The target was the flagellar protein FliT from Paenibacillus: MDNPIVTLKCATDKIMKGLNELSYEELEQFIEDREKLINMLPDFFETHSITLEDKNDLEYILNYDIALQDRMNHLKAEAAIWLAQRSVAKSQRNAYDSKYSSDSVLMDKRE

The starting antibody Fv, numbered sequentially along its heavy (H:) and light (L:) chains, was: VH: QVQLVQSGAEVKKPGASVKVSCKAFGYTSTWHLMHWVRQAPGQGLEWVGWILLIADITNYAQKFQGRVTMTRDTSISTAYMELSRLRSDDTAVYYCARGKGLYFNFEIWGQGTMVTVSS VL: DIQMTQSPSSVSASVGDRVTIACRASESVSYSLNWYQQRPGKAPQLLIYAALFLQSGVPSRFSGSGSGTDFTLTINSLQPEDFATYYCQQSRSLSLTFGGGTKLEIK

Structure prediction before any mutation:
Amino acid sequence: MDNPIVTLKCATDKIMKGLNELSYEELEQFIEDREKLINMLPDFFETHSITLEDKNDLEYILNYDIALQDRMNHLKAEAAIWLAQRSVAKSQRNAYDSKYSSDSVLMDKRE
Amino acid sequence: QVQLVQSGAEVKKPGASVKVSCKAFGYTSTWHLMHWVRQAPGQGLEWVGWILLIADITNYAQKFQGRVTMTRDTSISTAYMELSRLRSDDTAVYYCARGKGLYFNFEIWGQGTMVTVSS
Amino acid sequence: DIQMTQSPSSVSASVGDRVTIACRASESVSYSLNWYQQRPGKAPQLLIYAALFLQSGVPSRFSGSGSGTDFTLTINSLQPEDFATYYCQQSRSLSLTFGGGTKLEIK
Repeated sequence: MDNPIVTLKCATDKIMKGLNELSYEELEQFIEDREKLINMLPDFFETHSITLEDKNDLEYILNYDIALQDRMNHLKAEAAIWLAQRSVAKSQRNAYDSKYSSDSVLMDKRE
Repeated sequence: QVQLVQSGAEVKKPGASVKVSCKAFGYTSTWHLMHWVRQAPGQGLEWVGWILLIADITNYAQKFQGRVTMTRDTSISTAYMELSRLRSDDTAVYYCARGKGLYFNFEIWGQGTMVTVSS
Repeated sequence: DIQMTQSPSSVSASVGDRVTIACRASESVSYSLNWYQQRPGKAPQLLIYAALFLQSGVPSRFSGSGSGTDFTLTINSLQPEDFATYYCQQSRSLSLTFGGGTKLEIK
């Protein structure tokens, strides 16, 4: 029966191999799935003494959390820039449409 | 939802030690770093270190190496910071703080514990 | 350790003014930078995370910008409650560091 810390370390190794090729949504899904394993740890430690190897594995996982956070921050920033550019383009189209439909009884535009 | 409540103010003499507690209320997941941050009167924020609550894994700012010890008691959802060989320039408010998930930010702060070191 | 330098150390401004506060890292921290507001006698509060994003409940007059080594906090149309001290903090490393702070005073 696998130690949940070992399962967590294996999942971390797998995600880190493809880190730069994963989308933000894929990384979010990994974090959500990982929380299930993390939530098993308190119950696991009530019945098992934490070993030196367990501490080493937890430390290993924690060190990779920095790289994971950095990648997610980078992807989130890229998405925010893209959305801002799209919002500007939409605003320009709405101003143009309003200019050429000034006599219309139906003035309002939806997105 | 999560609240951090710290122990009361302390007055210490130089050379003594102080141990500040930080108890968590609400959701108590153990995969979180509990950070300690201090602020001397009229000065800026200074990071002291963190402890990973699930285990005795710590990281201390170099300035505090050898004088600070961070521990926790998961049965009562409490983290501790002990600072030894106190000197007058250790007089500060000491905060515990934690982030959410993988975001290493300080979303949740304790109310602070004033530690005064005077002869 | 990654050194964080804030400027200016203090600024005087009037309600309605626009204020900018700078933060510089000694090496790249990518987007791993947070901003905090601290009112007198209170614990700090998270304002901006990941350089760009408002924490829940933060008014839209606050904005963050920058990446790498140079970051800016902007407050548009200052309100009376904005007179406080502001800190940046990097989380690129597990050894976290704060900037020295910028005190925003009414005048």

All structures and outcomes described here were predicted by a model, and none was measured in an experiment.

The first mutant, L:Y31F with L:S32Y, L:F53S and L:R92K, was a far poorer predicted binder than the starting design, which remained the baseline. Originally, L:Tyr31 and L:Phe53 had flanked target Ala77, L:Arg92 had formed a salt bridge with target Asp70, and L:Ser32 had grazed target Asp70 and Asn73. The mutant could not be placed reliably, so its contacts were unknown. Losing the ring at L:53 or crowding L:32 may have contributed.

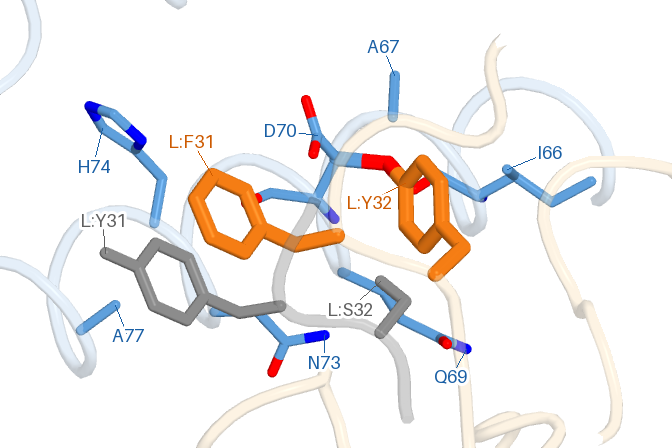
L:S32Y and L:Y31F are shown near target Asp70, Asn73, His74 and Ala77, with old side chains gray, new ones orange and target residues blue. Throughout, dashed lines are the polar contacts of just the one model drawn; the text goes by what most predictions agree on, which may be fewer bonds.

Computed binding went down sharply with H:W31V, L:S32R and L:A50H. In the baseline, H:Trp31 had rested on target Ile38, Leu58 and Ile61 and hydrogen-bonded to Asp65, while L:Ala50 had sat against target Asn73. No dependable pose emerged. Valine may have covered too little of the nonpolar patch, or the enlarged light-chain residues may have lacked room near target Asn73.

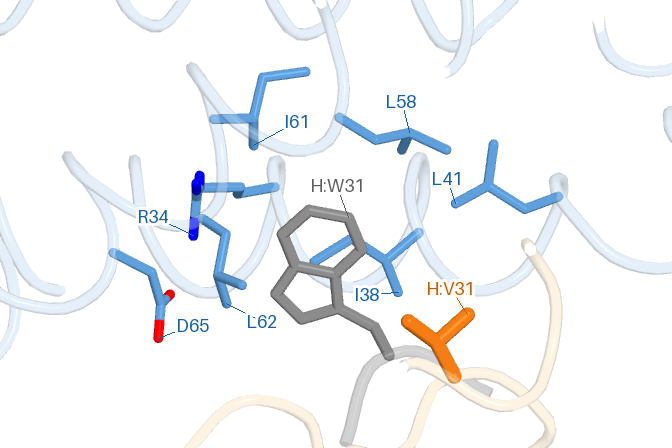
H:W31V is shown with target Ile38, Leu58, Ile61 and Asp65.

The mutant carrying H:W31K, L:S30N and L:S32N was expected to be a stronger binder and became the baseline. H:Lys31 kept tryptophan's contact with target Ile38 but traded the others for a salt bridge to Glu35 and packing and hydrogen bonding at Asn39. L:Asn30 preserved serine's hydrogen bond to target Asp70. L:Asn32, whose amide reaches further than a serine hydroxyl, bonded to target Asp70 and Asn73. Together these gains apparently outweighed the losses, which included the L:Arg92 salt bridge.

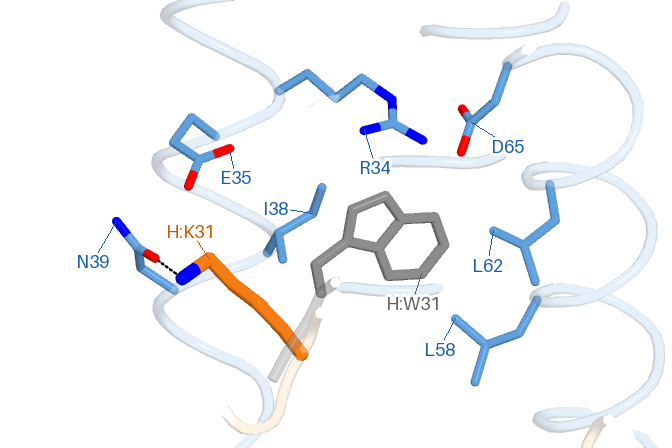
H:W31K is shown with target Glu35, Ile38, Asn39 and Asp65.

Combining H:L52D, H:L102G and L:L52F gave a much poorer predicted binder. The Fv adopted a different pose. H:Leu102 in CDR-H3 had touched target Ile31 and Asp65, whereas the glycine backbone bonded to Glu59. L:52 moved from target Ala77 and Ile81 to Phe45, and H:Asp52 found no steady partner. Removing a leucine side chain and placing a charge near target Leu58 and Leu62 plausibly disfavored the earlier arrangement.

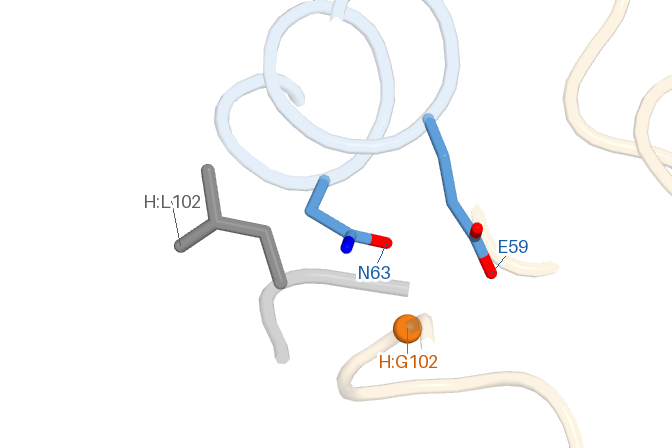
H:L102G is shown near target Glu59 and Asn63, with the old binder laid onto the new pose.

With H:H32Q, H:L33Y, H:L102N and L:F53Y, computed binding went down. New hydrogen bonds joined H:Tyr33 to target Asp65, H:Asn102 to target Gln69 and L:Tyr53 to the target Lys76 backbone, while H:32 still made no lasting contact. However, the H:Leu102 packing disappeared, H:Trp50 left target Leu62, and H:Lys31 lost its bond to target Asn39. The added polar contacts seemingly did not repay these losses.

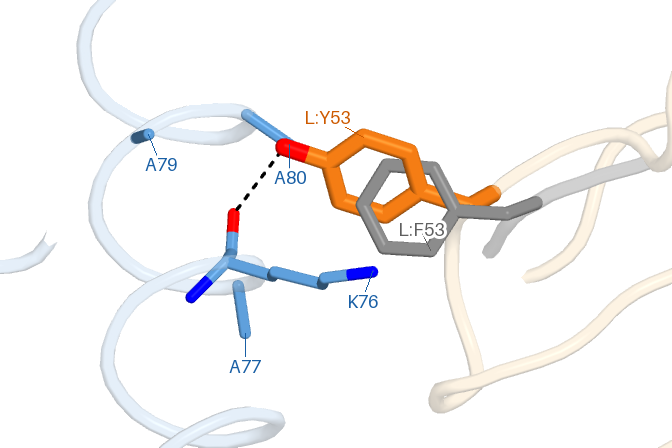
L:F53Y is shown beside target Lys76, Ala77 and Ala80.

The combination of L:N32Y, L:A50Y and L:F53Y was expected to be a far weaker binder. It removed the amide that had bonded to target Asp70 and Asn73 and put a large ring where L:Ala50 had met Asn73. The modelled placement was too uncertain to reveal new contacts, but crowding against this part of the helix was a reasonable inference.

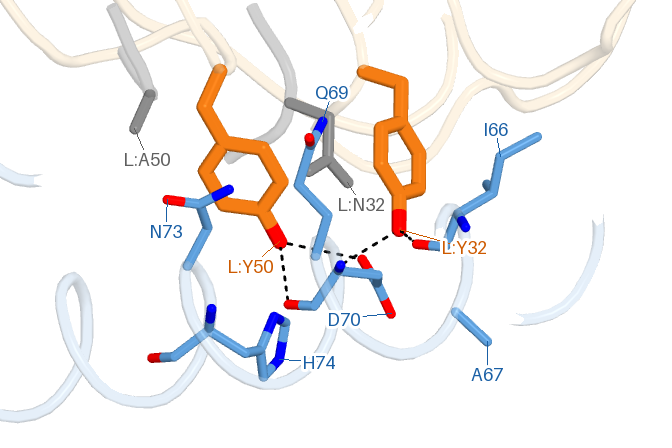
L:N32Y and L:A50Y are shown with target Gln69, Asp70 and Asn73.

Computed binding fell steeply for H:Y103L, L:A50L and L:S93A. H:Tyr103 had lain against target Gln69, which leucine only brushed, and L:Ala93 lost serine's marginal contact with target Ile66. L:Leu50 still met target Asn73, but L:Asn32 stopped packing against target Asp70. These modest changes, accompanied by a new backbone bond from H:Leu102 to target Gln69, did not fully explain the size of the drop.

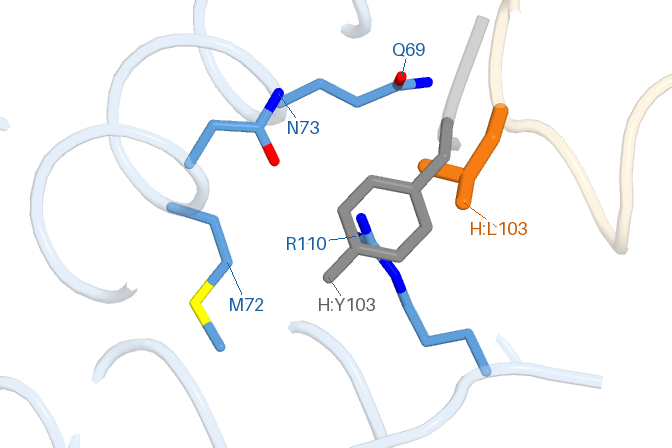
H:Y103L is shown with target Gln69, Met72 and Asn73.

H:L52Q, H:I54M, L:Y31H and L:N32S together produced a poorer predicted binder. CDR-H2 gained contact, as H:Gln52 settled on target Leu62 and H:Met54 added target Leu58. In CDR-L1, histidine met target Asn73 and Ala77 but lacked tyrosine's reach to His74 and Ile81. L:Ser32 kept the hydrogen bonds without packing against target Asp70. The thinner light-chain contact may have been the greater effect.

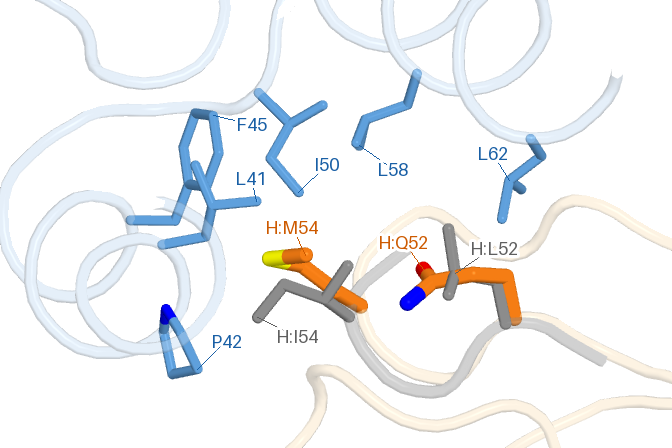
H:I54M and H:L52Q are shown with target Leu41, Pro42, Phe45, Leu58 and Leu62.

A much weaker binder was expected from H:I57D, H:Y103Q, L:Y31L and L:S91L. No trustworthy complex was obtained, leaving only the old contacts as a guide. H:Ile57 had lain across target Lys55, Leu58 and Glu59, where aspartate would offer less nonpolar surface and might repel the glutamate. The tyrosine rings facing target Gln69 and Ala77 were also removed, and L:91 grew bulkier beside target Ile66.

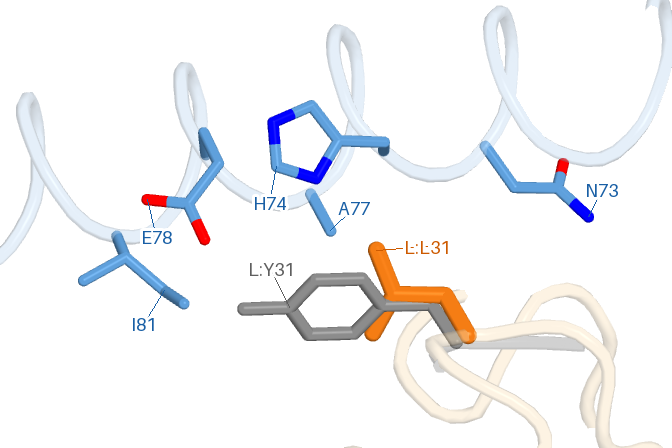
L:Y31L is shown near target His74, Ala77 and Ile81, with the mutant laid onto the baseline pose.

Computed binding went up with H:K31L, H:I54L, H:G101P and H:F104R, and all four were carried into a new baseline. H:Leu31 exchanged lysine's polar contacts for purely nonpolar packing against target Ile38 and Leu41. H:Leu54 kept target Phe45 and shifted from Leu41 and Pro42 to Ile50 and Leu58. H:Arg104 retained only target Ile66 among phenylalanine's partners, but H:Leu102 gained target Leu62 and a backbone bond to Gln69. H:Pro101 merely skimmed the target and may have stiffened CDR-H3. A better hydrophobic fit was plausible, although no substitution was isolated.

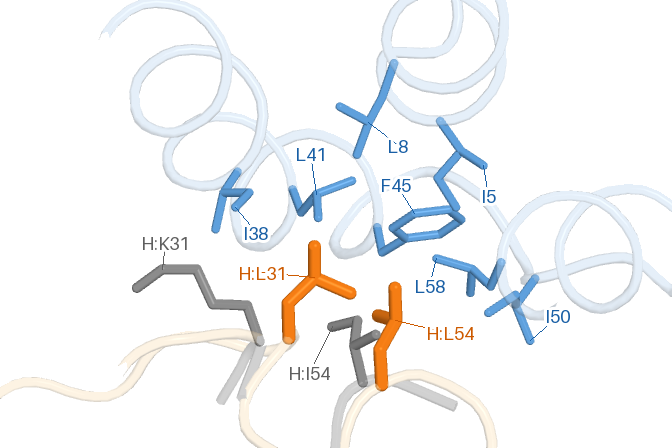
H:I54L and H:K31L are shown with target Ile38, Leu41, Phe45, Ile50 and Leu58.

Against this baseline, the mutant with H:L31K, H:N105E and L:N32S was a poorer predicted binder. Lysine bonded to target Asn39 but gave up Leu41, and H:Leu33, H:Leu52 and H:Leu54 lost packing in the region of target Leu58 and Leu62. H:Glu105 made no steady contact. L:Ser32 lost the hydrogen bonds to target Asp70 and Asn73. A restored L:Arg92 salt bridge evidently did not compensate.

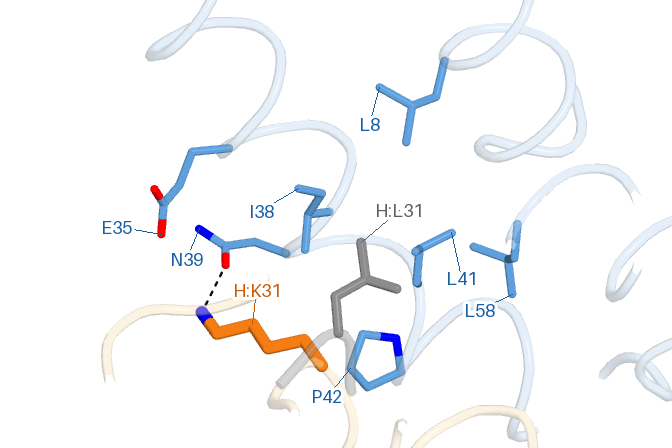
H:L31K is shown with target Glu35, Ile38, Asn39 and Leu41.

H:L52Y, H:Y103Q and L:N32S sent computed binding far down. H:Tyr52 added target Leu62 to the existing Leu58 contact, but H:Gln103 scarcely reached target Gln69, and L:Ser32 kept only the bond to target Asp70. H:Leu102 also lost target Leu62 and its backbone bond to Gln69. Loosening CDR-H3 and CDR-L1 at once probably accounted for the decline.

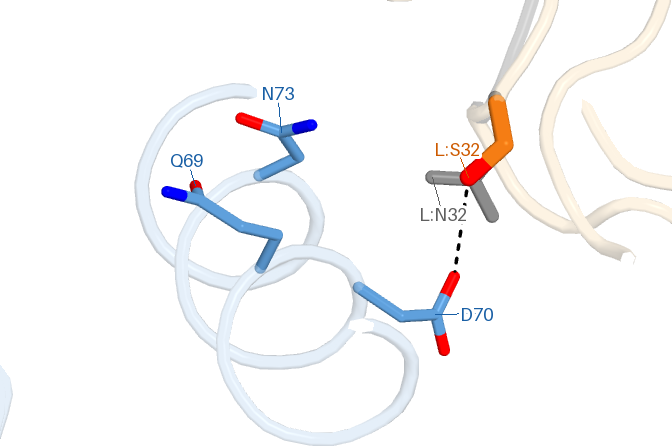
L:N32S is shown with target Gln69, Asp70 and Asn73.

The mutant bearing H:L102W, L:N30L and L:R92V was expected to be a weaker binder. Tryptophan spread onto target Ile38, Leu58 and Ile61, but the backbone bond to Gln69 vanished and H:Leu33, H:Leu52 and H:Leu54 lost packing, perhaps displaced by the ring. L:Leu30 could not reproduce asparagine's hydrogen bonds to target Asp70 and His74, and L:Val92 hardly reached Asp70. Nonpolar side chains appeared ill suited to that acidic site.

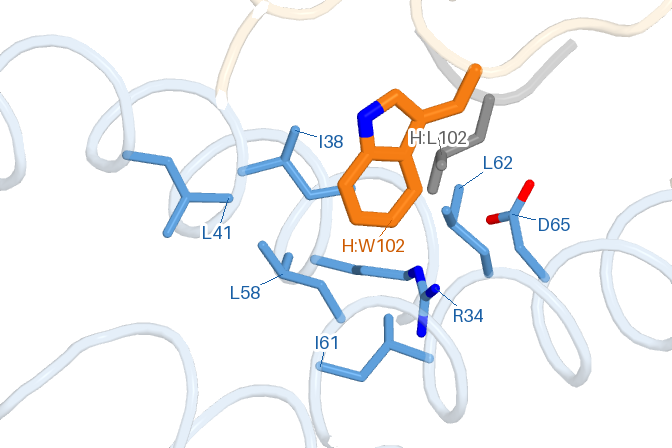
H:L102W is shown with target Ile38, Leu58, Ile61, Leu62 and Asp65.

Computed binding was essentially unchanged by H:L31K, H:N105E and H:E107K, and the baseline was kept. Lysine again exchanged target Leu41 for a bond to Asn39, H:Glu105 grazed target Gln69, and H:Lys107 had no stable partner. The earlier mutant sharing the first two substitutions had fared worse with L:N32S. This pointed to the loss of L:Asn32 as the cost there, unless H:E107K was compensating here.

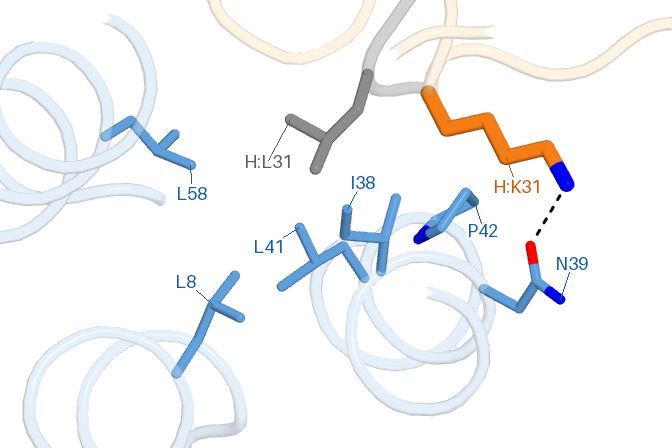
H:L31K is shown beside target Ile38, Asn39, Leu41 and Pro42.

A far poorer predicted binder resulted from H:L33Y, H:L102N, L:Y31F and L:L94Y. H:Asn102 touched target Ile31 instead of Leu62, Asp65 and Gln69, although H:Arg104 took up the latter two. L:Phe31 kept most of tyrosine's packing but, lacking the hydroxyl, lost the bond to target Glu78. L:Tyr94 stayed on target Ile66. H:Tyr33 again bonded to target Asp65 while H:Trp50 left target Leu62, suggesting that the recurring H:L33Y and H:L102N pair disturbed the hydrophobic packing.

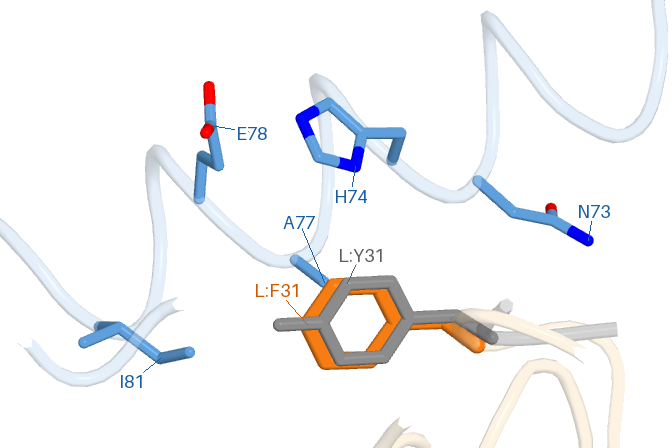
L:Y31F is shown with target Asn73, His74, Ala77, Glu78 and Ile81.

With H:L54F, H:L102S and H:R104L, the Fv was expected to be a weaker binder. H:Phe54 kept leucine's partners and added target Leu41, while H:Leu104 met target Ile66 as arginine had. H:Ser102, however, gave up target Leu62 and Asp65 and only brushed Gln69, making it the likeliest source of the decline.

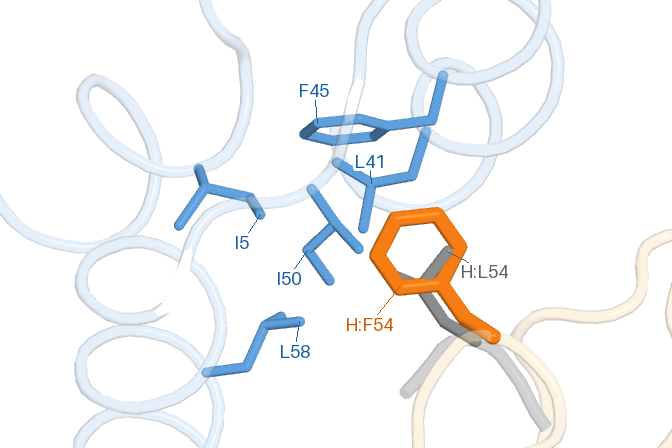
H:L54F is shown with target Leu41, Phe45, Ile50 and Leu58.

The best design overall was the tenth mutant, a far better predicted binder than the start, with a confidently modelled interface. Its net substitutions were H:W31L, H:I54L, H:G101P, H:F104R, L:S30N and L:S32N.

Its sequence was: VH: QVQLVQSGAEVKKPGASVKVSCKAFGYTSTLHLMHWVRQAPGQGLEWVGWILLLADITNYAQKFQGRVTMTRDTSISTAYMELSRLRSDDTAVYYCARGKPLYRNFEIWGQGTMVTVSS VL: DIQMTQSPSSVSASVGDRVTIACRASESVNYNLNWYQQRPGKAPQLLIYAALFLQSGVPSRFSGSGSGTDFTLTINSLQPEDFATYYCQQSRSLSLTFGGGTKLEIK

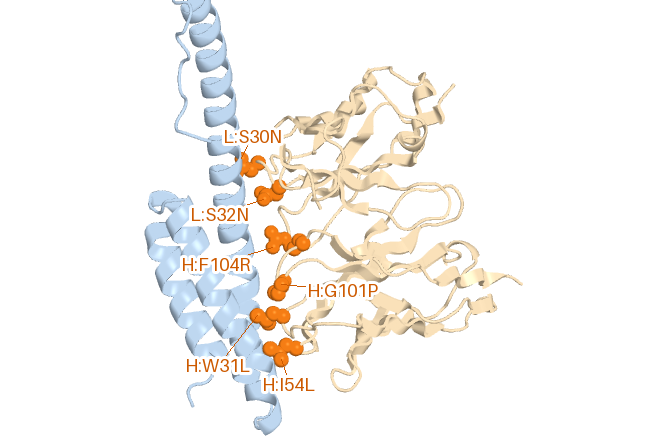
The whole final complex is shown with the target pale blue, the binder pale orange and the side chains that differ from the start as orange spheres.

The predictions favored a largely hydrophobic heavy-chain surface paired with a more polar light-chain surface, although grouped substitutions made each positional preference an inference. In the heavy chain, leucines at H:31, H:33, H:52, H:54 and H:102, with H:Trp50 and H:Ile57, covered target Ile38, Leu41, Phe45, Ile50, Leu58 and Leu62. H:Tyr103 supplied a ring against target Gln69, and H:31 also tolerated lysine, which could reach target Asn39. In the light chain, the favored arrangement had asparagines at L:30 and L:32 bonding around target Asp70, a small L:Ala50 against target Asn73, and aromatic L:Tyr31 and L:Phe53 around target Ala77.

The predictions disfavored bulky residues at L:32 or L:50, aspartate at H:52 or H:57, and nonpolar replacements facing target Asp70. Every mutant that replaced H:Leu102, H:Tyr103 or L:Tyr31 had lower computed binding. Extra hydrogen bonds or larger rings generally brought no predicted benefit when the surrounding packing was lost.